User: The target is a tail assembly chaperone, with this sequence: MEDREFFDTLYSEWSKTTGAGERYLIVEKVEYDPDLDYMTSWDVWAISFEDEGDRTLVATFEKEADADFFAAIHGCFGDLVRRLHEALDEADRADERRDEAEGQLAEEILNSQELSHQLAALEEGLDLR

The starting design is a 63-residue minibinder: GPSAEEMREALEYAARLAEESGDEELQRAVRVLLAINEENGGKDPVVTHRLAFYYRVLLRHLQ

Predicted starting complex, target first:
Amino acid sequence: MEDREFFDTLYSEWSKTTGAGERYLIVEKVEYDPDLDYMTSWDVWAISFEDEGDRTLVATFEKEADADFFAAIHGCFGDLVRRLHEALDEADRADERRDEAEGQLAEEILNSQELSHQLAALEEGLDLR
Amino acid sequence: GPSAEEMREALEYAARLAEESGDEELQRAVRVLLAINEENGGKDPVVTHRLAFYYRVLLRHLQ
């Protein structure tokens, strides 16, 4: 339960961001002068699926890797949270199956103990040996 | 965000620091930014954002 609340909170904050939902993020290199390292940067744009001209600047980074990671994790965040919820749900189902199996085992143990008691009583009555 | 005049004042300050440093690449970088700011005149907020970004980068190199 605590994990689900945490994931829901993260999803809620992500859903408020400029690039969430009906947009996709791209990274664009900006280079005003190829001979000057100081004026190279990496812009992250949120682009409408319906209209590529409808775009909003989200962030600017000095490093390509930072921009690439931001765009990647942000773009997959909804799917990531969904997969986390699915994993938790699968874990719950596995726990339920284990509890059911343990209950069945406990019943078989009790049945076996009862049969052993009945057998011992029968053997005593027959004086076998 | 800064007005075009505020950005020009900031870039002129950076230009003075670049001259004092003797670093010709930094001097050229500031001159390019000044030209971009003059042409933009505060009209395009994407350009204004980029100018502010590069200004901060240049200042780190001038410390």

Where does it sit on the target?

Advisor: Its second and third helices lie against target strands bearing Val30, Ser41, Asp43, Trp45 and Thr60, and loops bearing Tyr32, Asp33, Tyr38, Met39 and Glu62. All structures and binding outcomes here are computed predictions, not measurements.

User: Does Val46→Ile + Tyr54→Leu make it bind better?

Advisor: No, predicted binding is far worse. In the parent, meaning the best design so far, binder Val46 touches target Trp45, while binder Tyr54 lies against target Tyr32, Met39 and Ser41 and hydrogen-bonds to that serine. The variant cannot be placed reliably. Losing the ring and hydroxyl may matter, but the two changes are not separated.

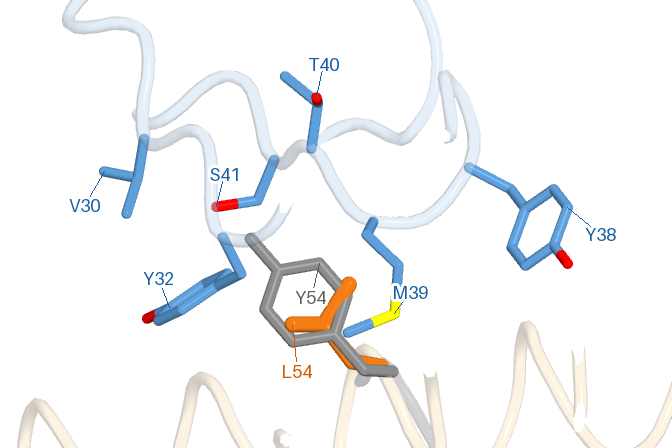
Tyr54→Leu, with the old side chain gray, the new one orange, and target Val30, Tyr32, Tyr38, Met39, Thr40 and Ser41 blue. Dashes in these pictures mark polar contacts in a single prediction; the text follows the consensus of the predictions, so the two can differ.

User: How does Val32→Lys + His61→Arg compare with the parent in affinity?

Advisor: It is predicted to outperform the parent, and both changes carry forward. Binder Lys32 keeps valine's contact with target Met39, adding a salt bridge to Asp33 and a hydrogen bond to the target's Tyr32 backbone. Binder Arg61 touches target Tyr38 as histidine does, and also pairs with Glu62. Positive charge plausibly suits these acidic loops, though neither change can be credited alone.

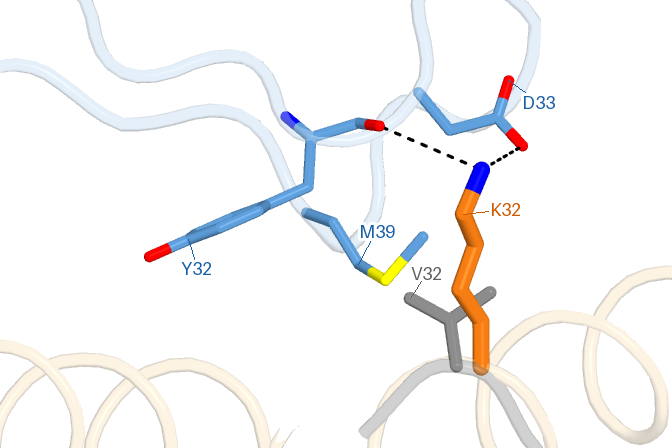
Val32→Lys beside target Tyr32, Asp33 and Met39.

User: Would Glu25→Trp + Val57→Arg bind better or worse than the parent?

Advisor: Worse, by prediction. Binder Glu25 touches target Leu36 and Tyr38, whereas tryptophan keeps only Leu36. Binder Val57 rests on target Glu62; arginine adds a salt bridge there, contact with Tyr38, and hydrogen bonds to the target backbone at Asp37, Tyr38 and Thr40. These look like gains, so the contacts do not readily explain the decline.

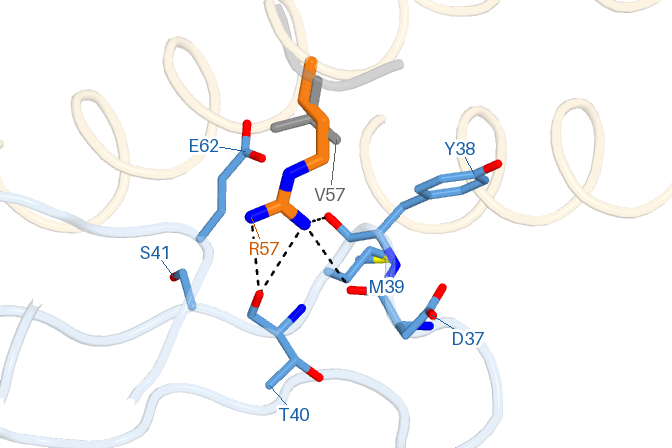
Val57→Arg with target Asp37, Tyr38, Thr40 and Glu62.

User: Does Ala29→Gly improve binding?

Advisor: No, modelled binding is worse. The binder's alanine methyl sits against target Tyr38, while glycine only grazes Leu36, Tyr38 and Met39. A backbone hydrogen bond appears between binder Glu25 and target Tyr38, but probably cannot offset the lost packing and glycine's tendency to loosen helices.

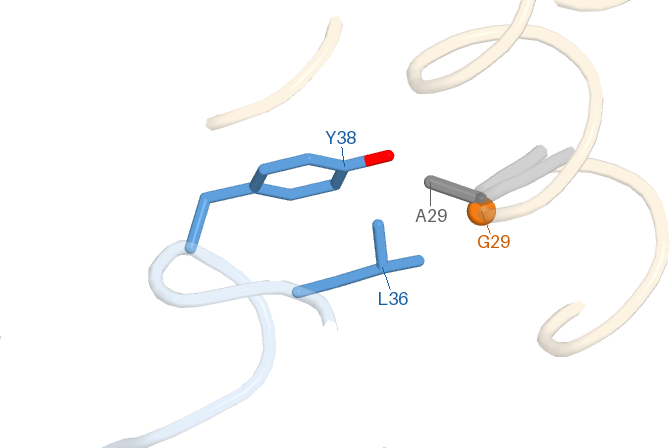
Ala29→Gly near target Leu36 and Tyr38.

User: How does Leu26→Phe + Arg60→Asp compare with the parent?

Advisor: Its predicted affinity falls far short. Binder position 26 meets target Tyr38 with either side chain. Binder Arg60, however, forms a salt bridge with target Glu62, and aspartate finds no lasting partner. Reversing the charge beside an acid is a likely cause, although the bulkier phenylalanine may contribute.

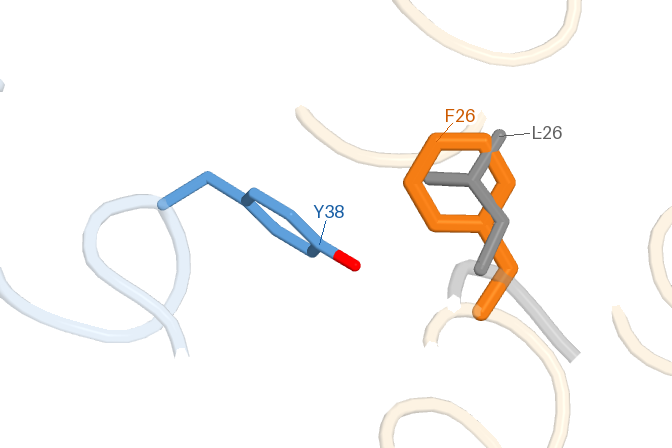
Leu26→Phe beside target Tyr38.

User: Would Phe53→Asn + Tyr54→Leu bind better or worse?

Advisor: Far worse, according to the prediction. Binder Phe53 spreads across target Ser41, Thr60, Phe61 and Glu62, next to the patch covered by binder Tyr54. With both rings replaced, no dependable bound arrangement emerges. The smaller side chains presumably cover this surface poorly.

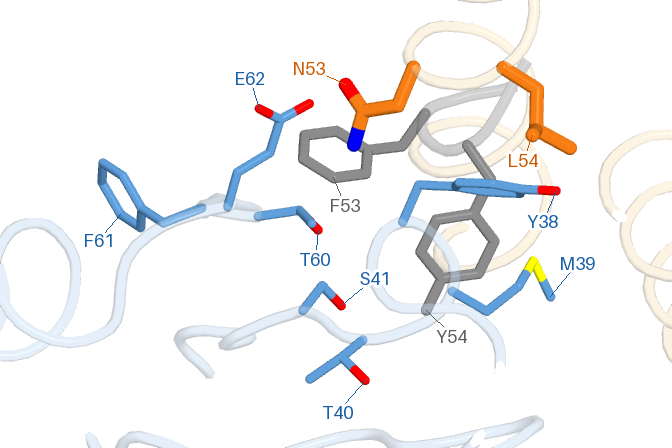
Phe53→Asn + Tyr54→Leu with target Met39, Ser41, Thr60, Phe61 and Glu62.

User: Does Ala29→Leu + Tyr54→Val strengthen binding?

Advisor: No, it is expected to bind worse. Binder Leu29 meets target Met39 in place of Tyr38. Binder Val54 retains target Tyr32 but loses Met39 and Ser41, hydrogen bond included. The interface also shifts: binder Phe53 and Val57 reach target Tyr32 and Met39 respectively, binder Leu26, Arg28 and Lys32 lose some packing, and binder Glu25 approaches the like-charged target Asp35.

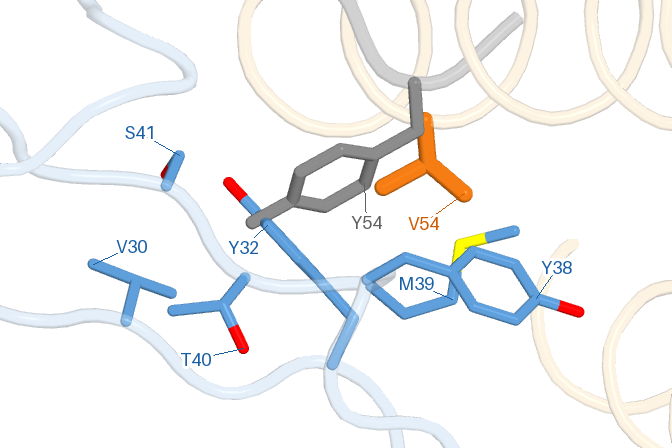
Tyr54→Val amid target Tyr32, Tyr38, Met39 and Ser41.

User: How does Tyr54→Val alone compare with the parent?

Advisor: It falls far short in computed affinity. Tyrosine's packing and hydrogen bond to target Ser41 give way to an uncertain placement of the whole binder. Valine is short, lacks a hydroxyl and is poorly suited to helices, any of which may matter. The preceding variant's milder loss suggests that binder Leu29 partly compensates, perhaps by covering target Met39.

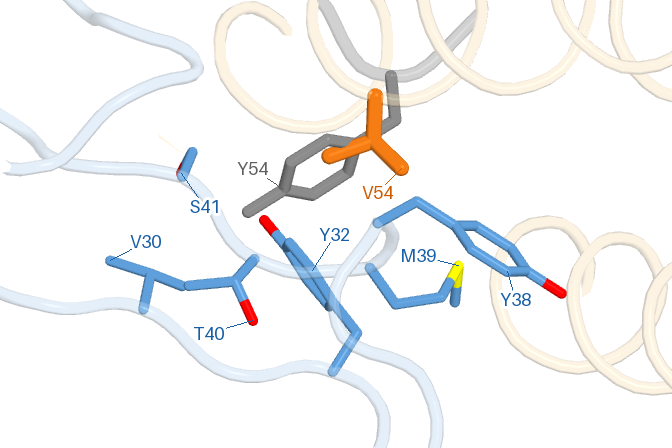
Tyr54→Val with target Val30, Tyr32, Met39 and Ser41.

User: Would Tyr54→Trp bind better or worse?

Advisor: Far worse is the prediction. The model settles on no trustworthy complex, so there are no new contacts to interpret. An aromatic ring alone seems insufficient: tryptophan is larger and may fail to reproduce tyrosine's fit among target Tyr32, Met39 and Ser41.

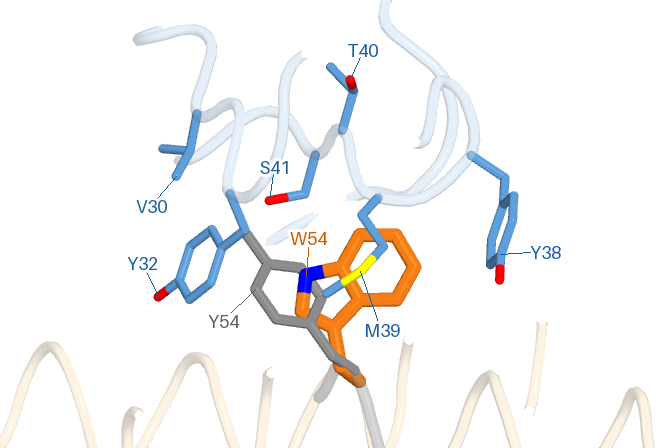
Tyr54→Trp near target Tyr32, Met39, Thr40 and Ser41.

User: Does Lys32→Arg + Tyr54→Ala improve binding?

Advisor: No, predicted binding stays about the same, and the parent is kept. Binder Arg32 preserves the salt bridge to target Asp33 and touches Pro34, giving up lysine's other contacts. Binder Ala54 touches only target Tyr32. Binder Phe53 gains target Tyr32 and binder Val57 gains target Tyr38 and Met39, while binder Arg28, Leu33 and Ile36 lose packing.

Tyrosine is therefore not indispensable. Small, helix-friendly alanine may let its neighbors repack, or arginine may offset a loss; this pair cannot tell us which.

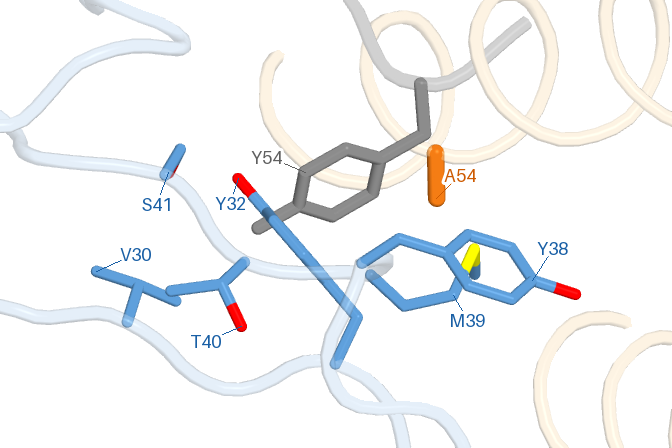
Tyr54→Ala with target Tyr32, Tyr38, Met39 and Ser41.

User: How does Glu25→Lys + Leu26→Ile compare with the parent?

Advisor: It outperforms the parent in predicted affinity, so both changes are kept. Binder Lys25 retains glutamate's contact with target Leu36 but not Tyr38, and binder Ile26 lies against Tyr38 just as leucine does. The contacts do not explain the gain. One possibility is that lysine better suits the negative charge of this target loop.

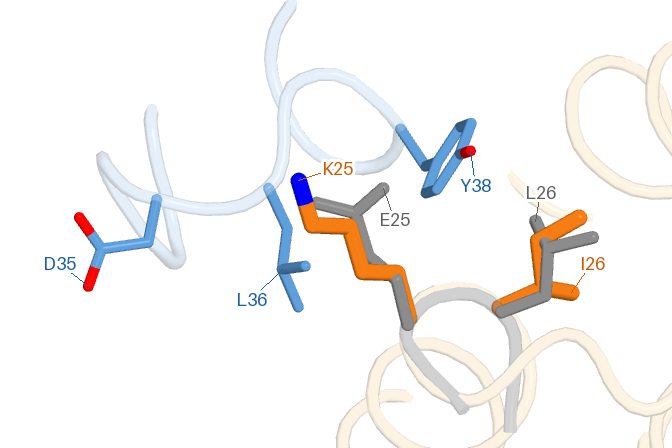
Glu25→Lys + Leu26→Ile beside target Asp35, Leu36 and Tyr38.

User: Would Arg28→Glu + Ala29→Ile bind better or worse than this parent?

Advisor: Far worse, as modelled. Binder Arg28 pairs with target Asp33 and leans on Leu36, while binder Ala29 nestles against target Tyr38 and Met39. The variant has no reliable docking position. Glutamate may repel the acidic loop, and isoleucine may crowd it.

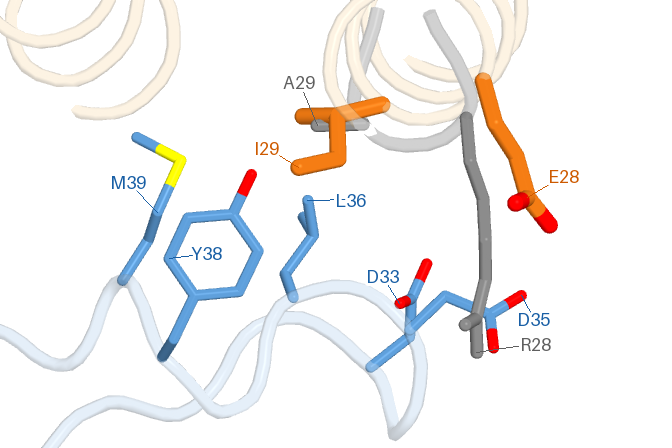
Arg28→Glu + Ala29→Ile with target Asp33, Asp35, Leu36, Tyr38 and Met39.

User: Does Arg50→His make it bind better?

Advisor: Yes, predicted binding goes up, and this becomes the parent. Binder Arg50 touches target Val30 and forms salt bridges with Glu28 and Asp43. Histidine gives up those bridges but fits against target Val30, Tyr32 and Asp43, hydrogen-bonding to the latter two. A compact polar ring may suit this spot better than a long, flexible cation. Elsewhere, binder Lys25 leaves target Leu36 for a salt bridge with Asp37, and binder Lys32 picks up Leu36.

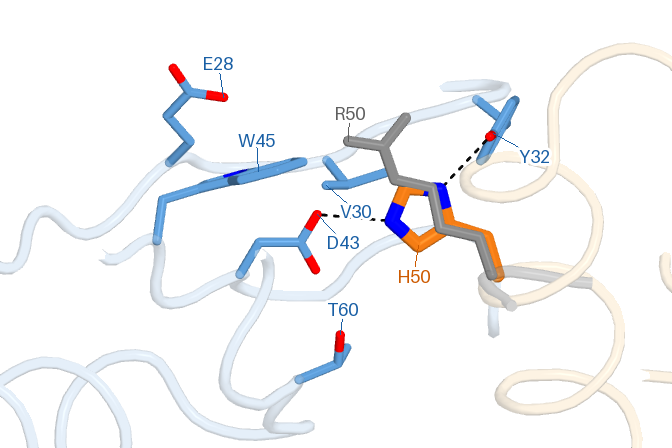
Arg50→His among target Glu28, Val30, Tyr32 and Asp43.

User: How does Phe53→Tyr compare with that parent?

Advisor: Its expected affinity falls far short. The binder's ring still meets target Ser41 and Thr60 but loses Phe61 and Glu62, suggesting that the added hydroxyl is hard to accommodate. Contacts on the binder's second helix also rearrange: its Lys25 loses the bridge to target Asp37, while its Arg28 gains one to target Asp33.

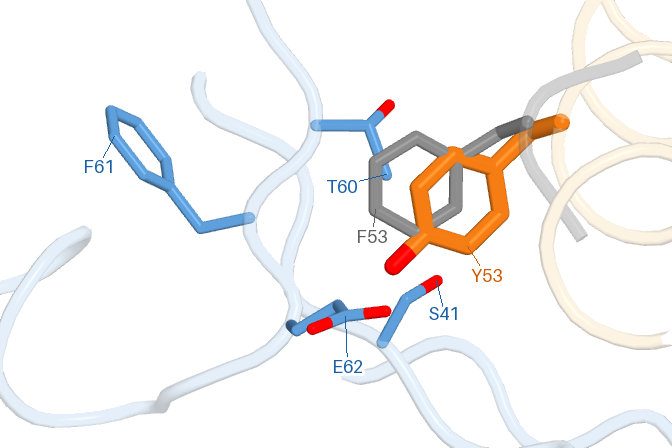
Phe53→Tyr beside target Ser41, Thr60, Phe61 and Glu62.

User: Would Ile36→Val + Phe53→Pro bind better or worse?

Advisor: It is predicted to bind far worse. Binder Ile36 touches target Tyr32 in the parent, and binder Phe53 covers the patch around target Thr60; the variant yields no credible bound structure. Proline removes the aromatic ring and probably disturbs the third helix, though shortening binder residue 36 could add to the loss.

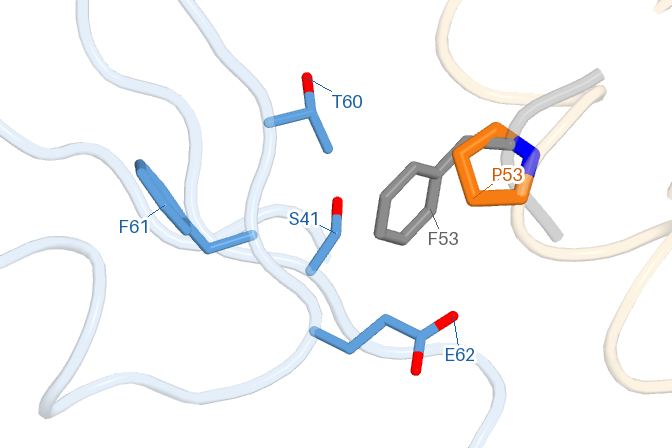
Phe53→Pro with target Ser41, Thr60, Phe61 and Glu62.

User: Does Lys32→Phe + His50→Asn improve binding?

Advisor: No, computed binding is far worse. Both new side chains touch only target Tyr32. Binder position 32 loses its salt bridge to target Asp33 and its packing with Leu36 and Met39, while binder position 50 loses target Val30, Asp43 and its hydrogen bonds. Other contacts shift too, with binder Ile26 leaving target Tyr38. Either change could be responsible.

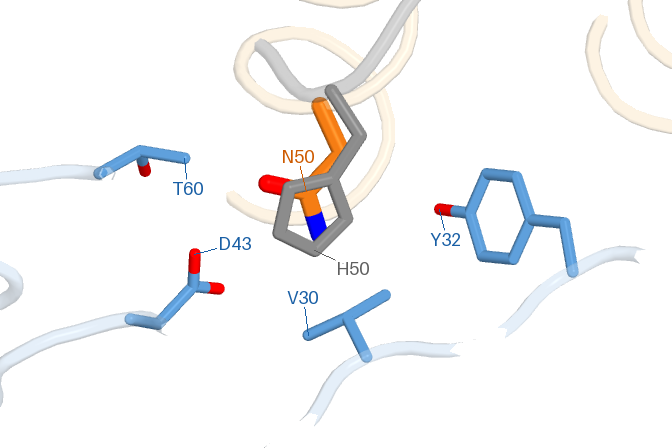
His50→Asn near target Val30, Tyr32, Asp43 and Thr60.

User: Which design is best overall?

Advisor: The one carrying Glu25→Lys + Leu26→Ile + Val32→Lys + Arg50→His + His61→Arg. It is predicted to bind far better than the start, and its interface is modelled with confidence.

Its sequence is: GPSAEEMREALEYAARLAEESGDEKIQRAVRKLLAINEENGGKDPVVTHHLAFYYRVLLRRLQ

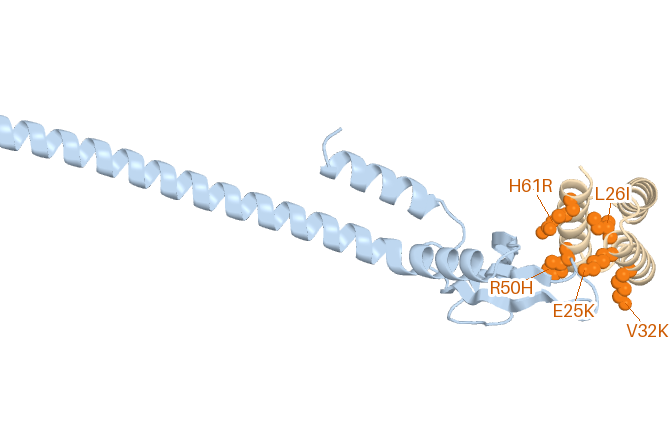
The whole final complex, with the target pale blue, the binder pale orange, and side chains that differ from the start as orange spheres.

User: What does this target want from a binder?

Advisor: The predictions favor close packing bordered by positive charge. On the binder's third helix, they favor phenylalanine at 53 over target Thr60 and Phe61, histidine at 50 bonding to target Tyr32 and Asp43, and tyrosine at 54 bonding to target Ser41. Alanine at 54 holds level when accompanied by binder Arg32.

On the second helix, binder Ile26 and small Ala29 meet target Tyr38, while binder Leu33 and Ile36 cover target Met39 and Tyr32. Binder Lys25, Lys32 and Arg60 pair with target Asp37, Asp33 and Glu62 respectively, although the support for these charges comes from paired changes.

Single changes argue against glycine at binder position 29, tyrosine at 53, and valine or tryptophan at 54. Less directly, the predictions disfavor acids at 28 or 60, proline or asparagine at 53, and leucine at 54. Extra salt bridges do not guarantee better predicted binding, so the side chain's fit needs attention alongside its charge.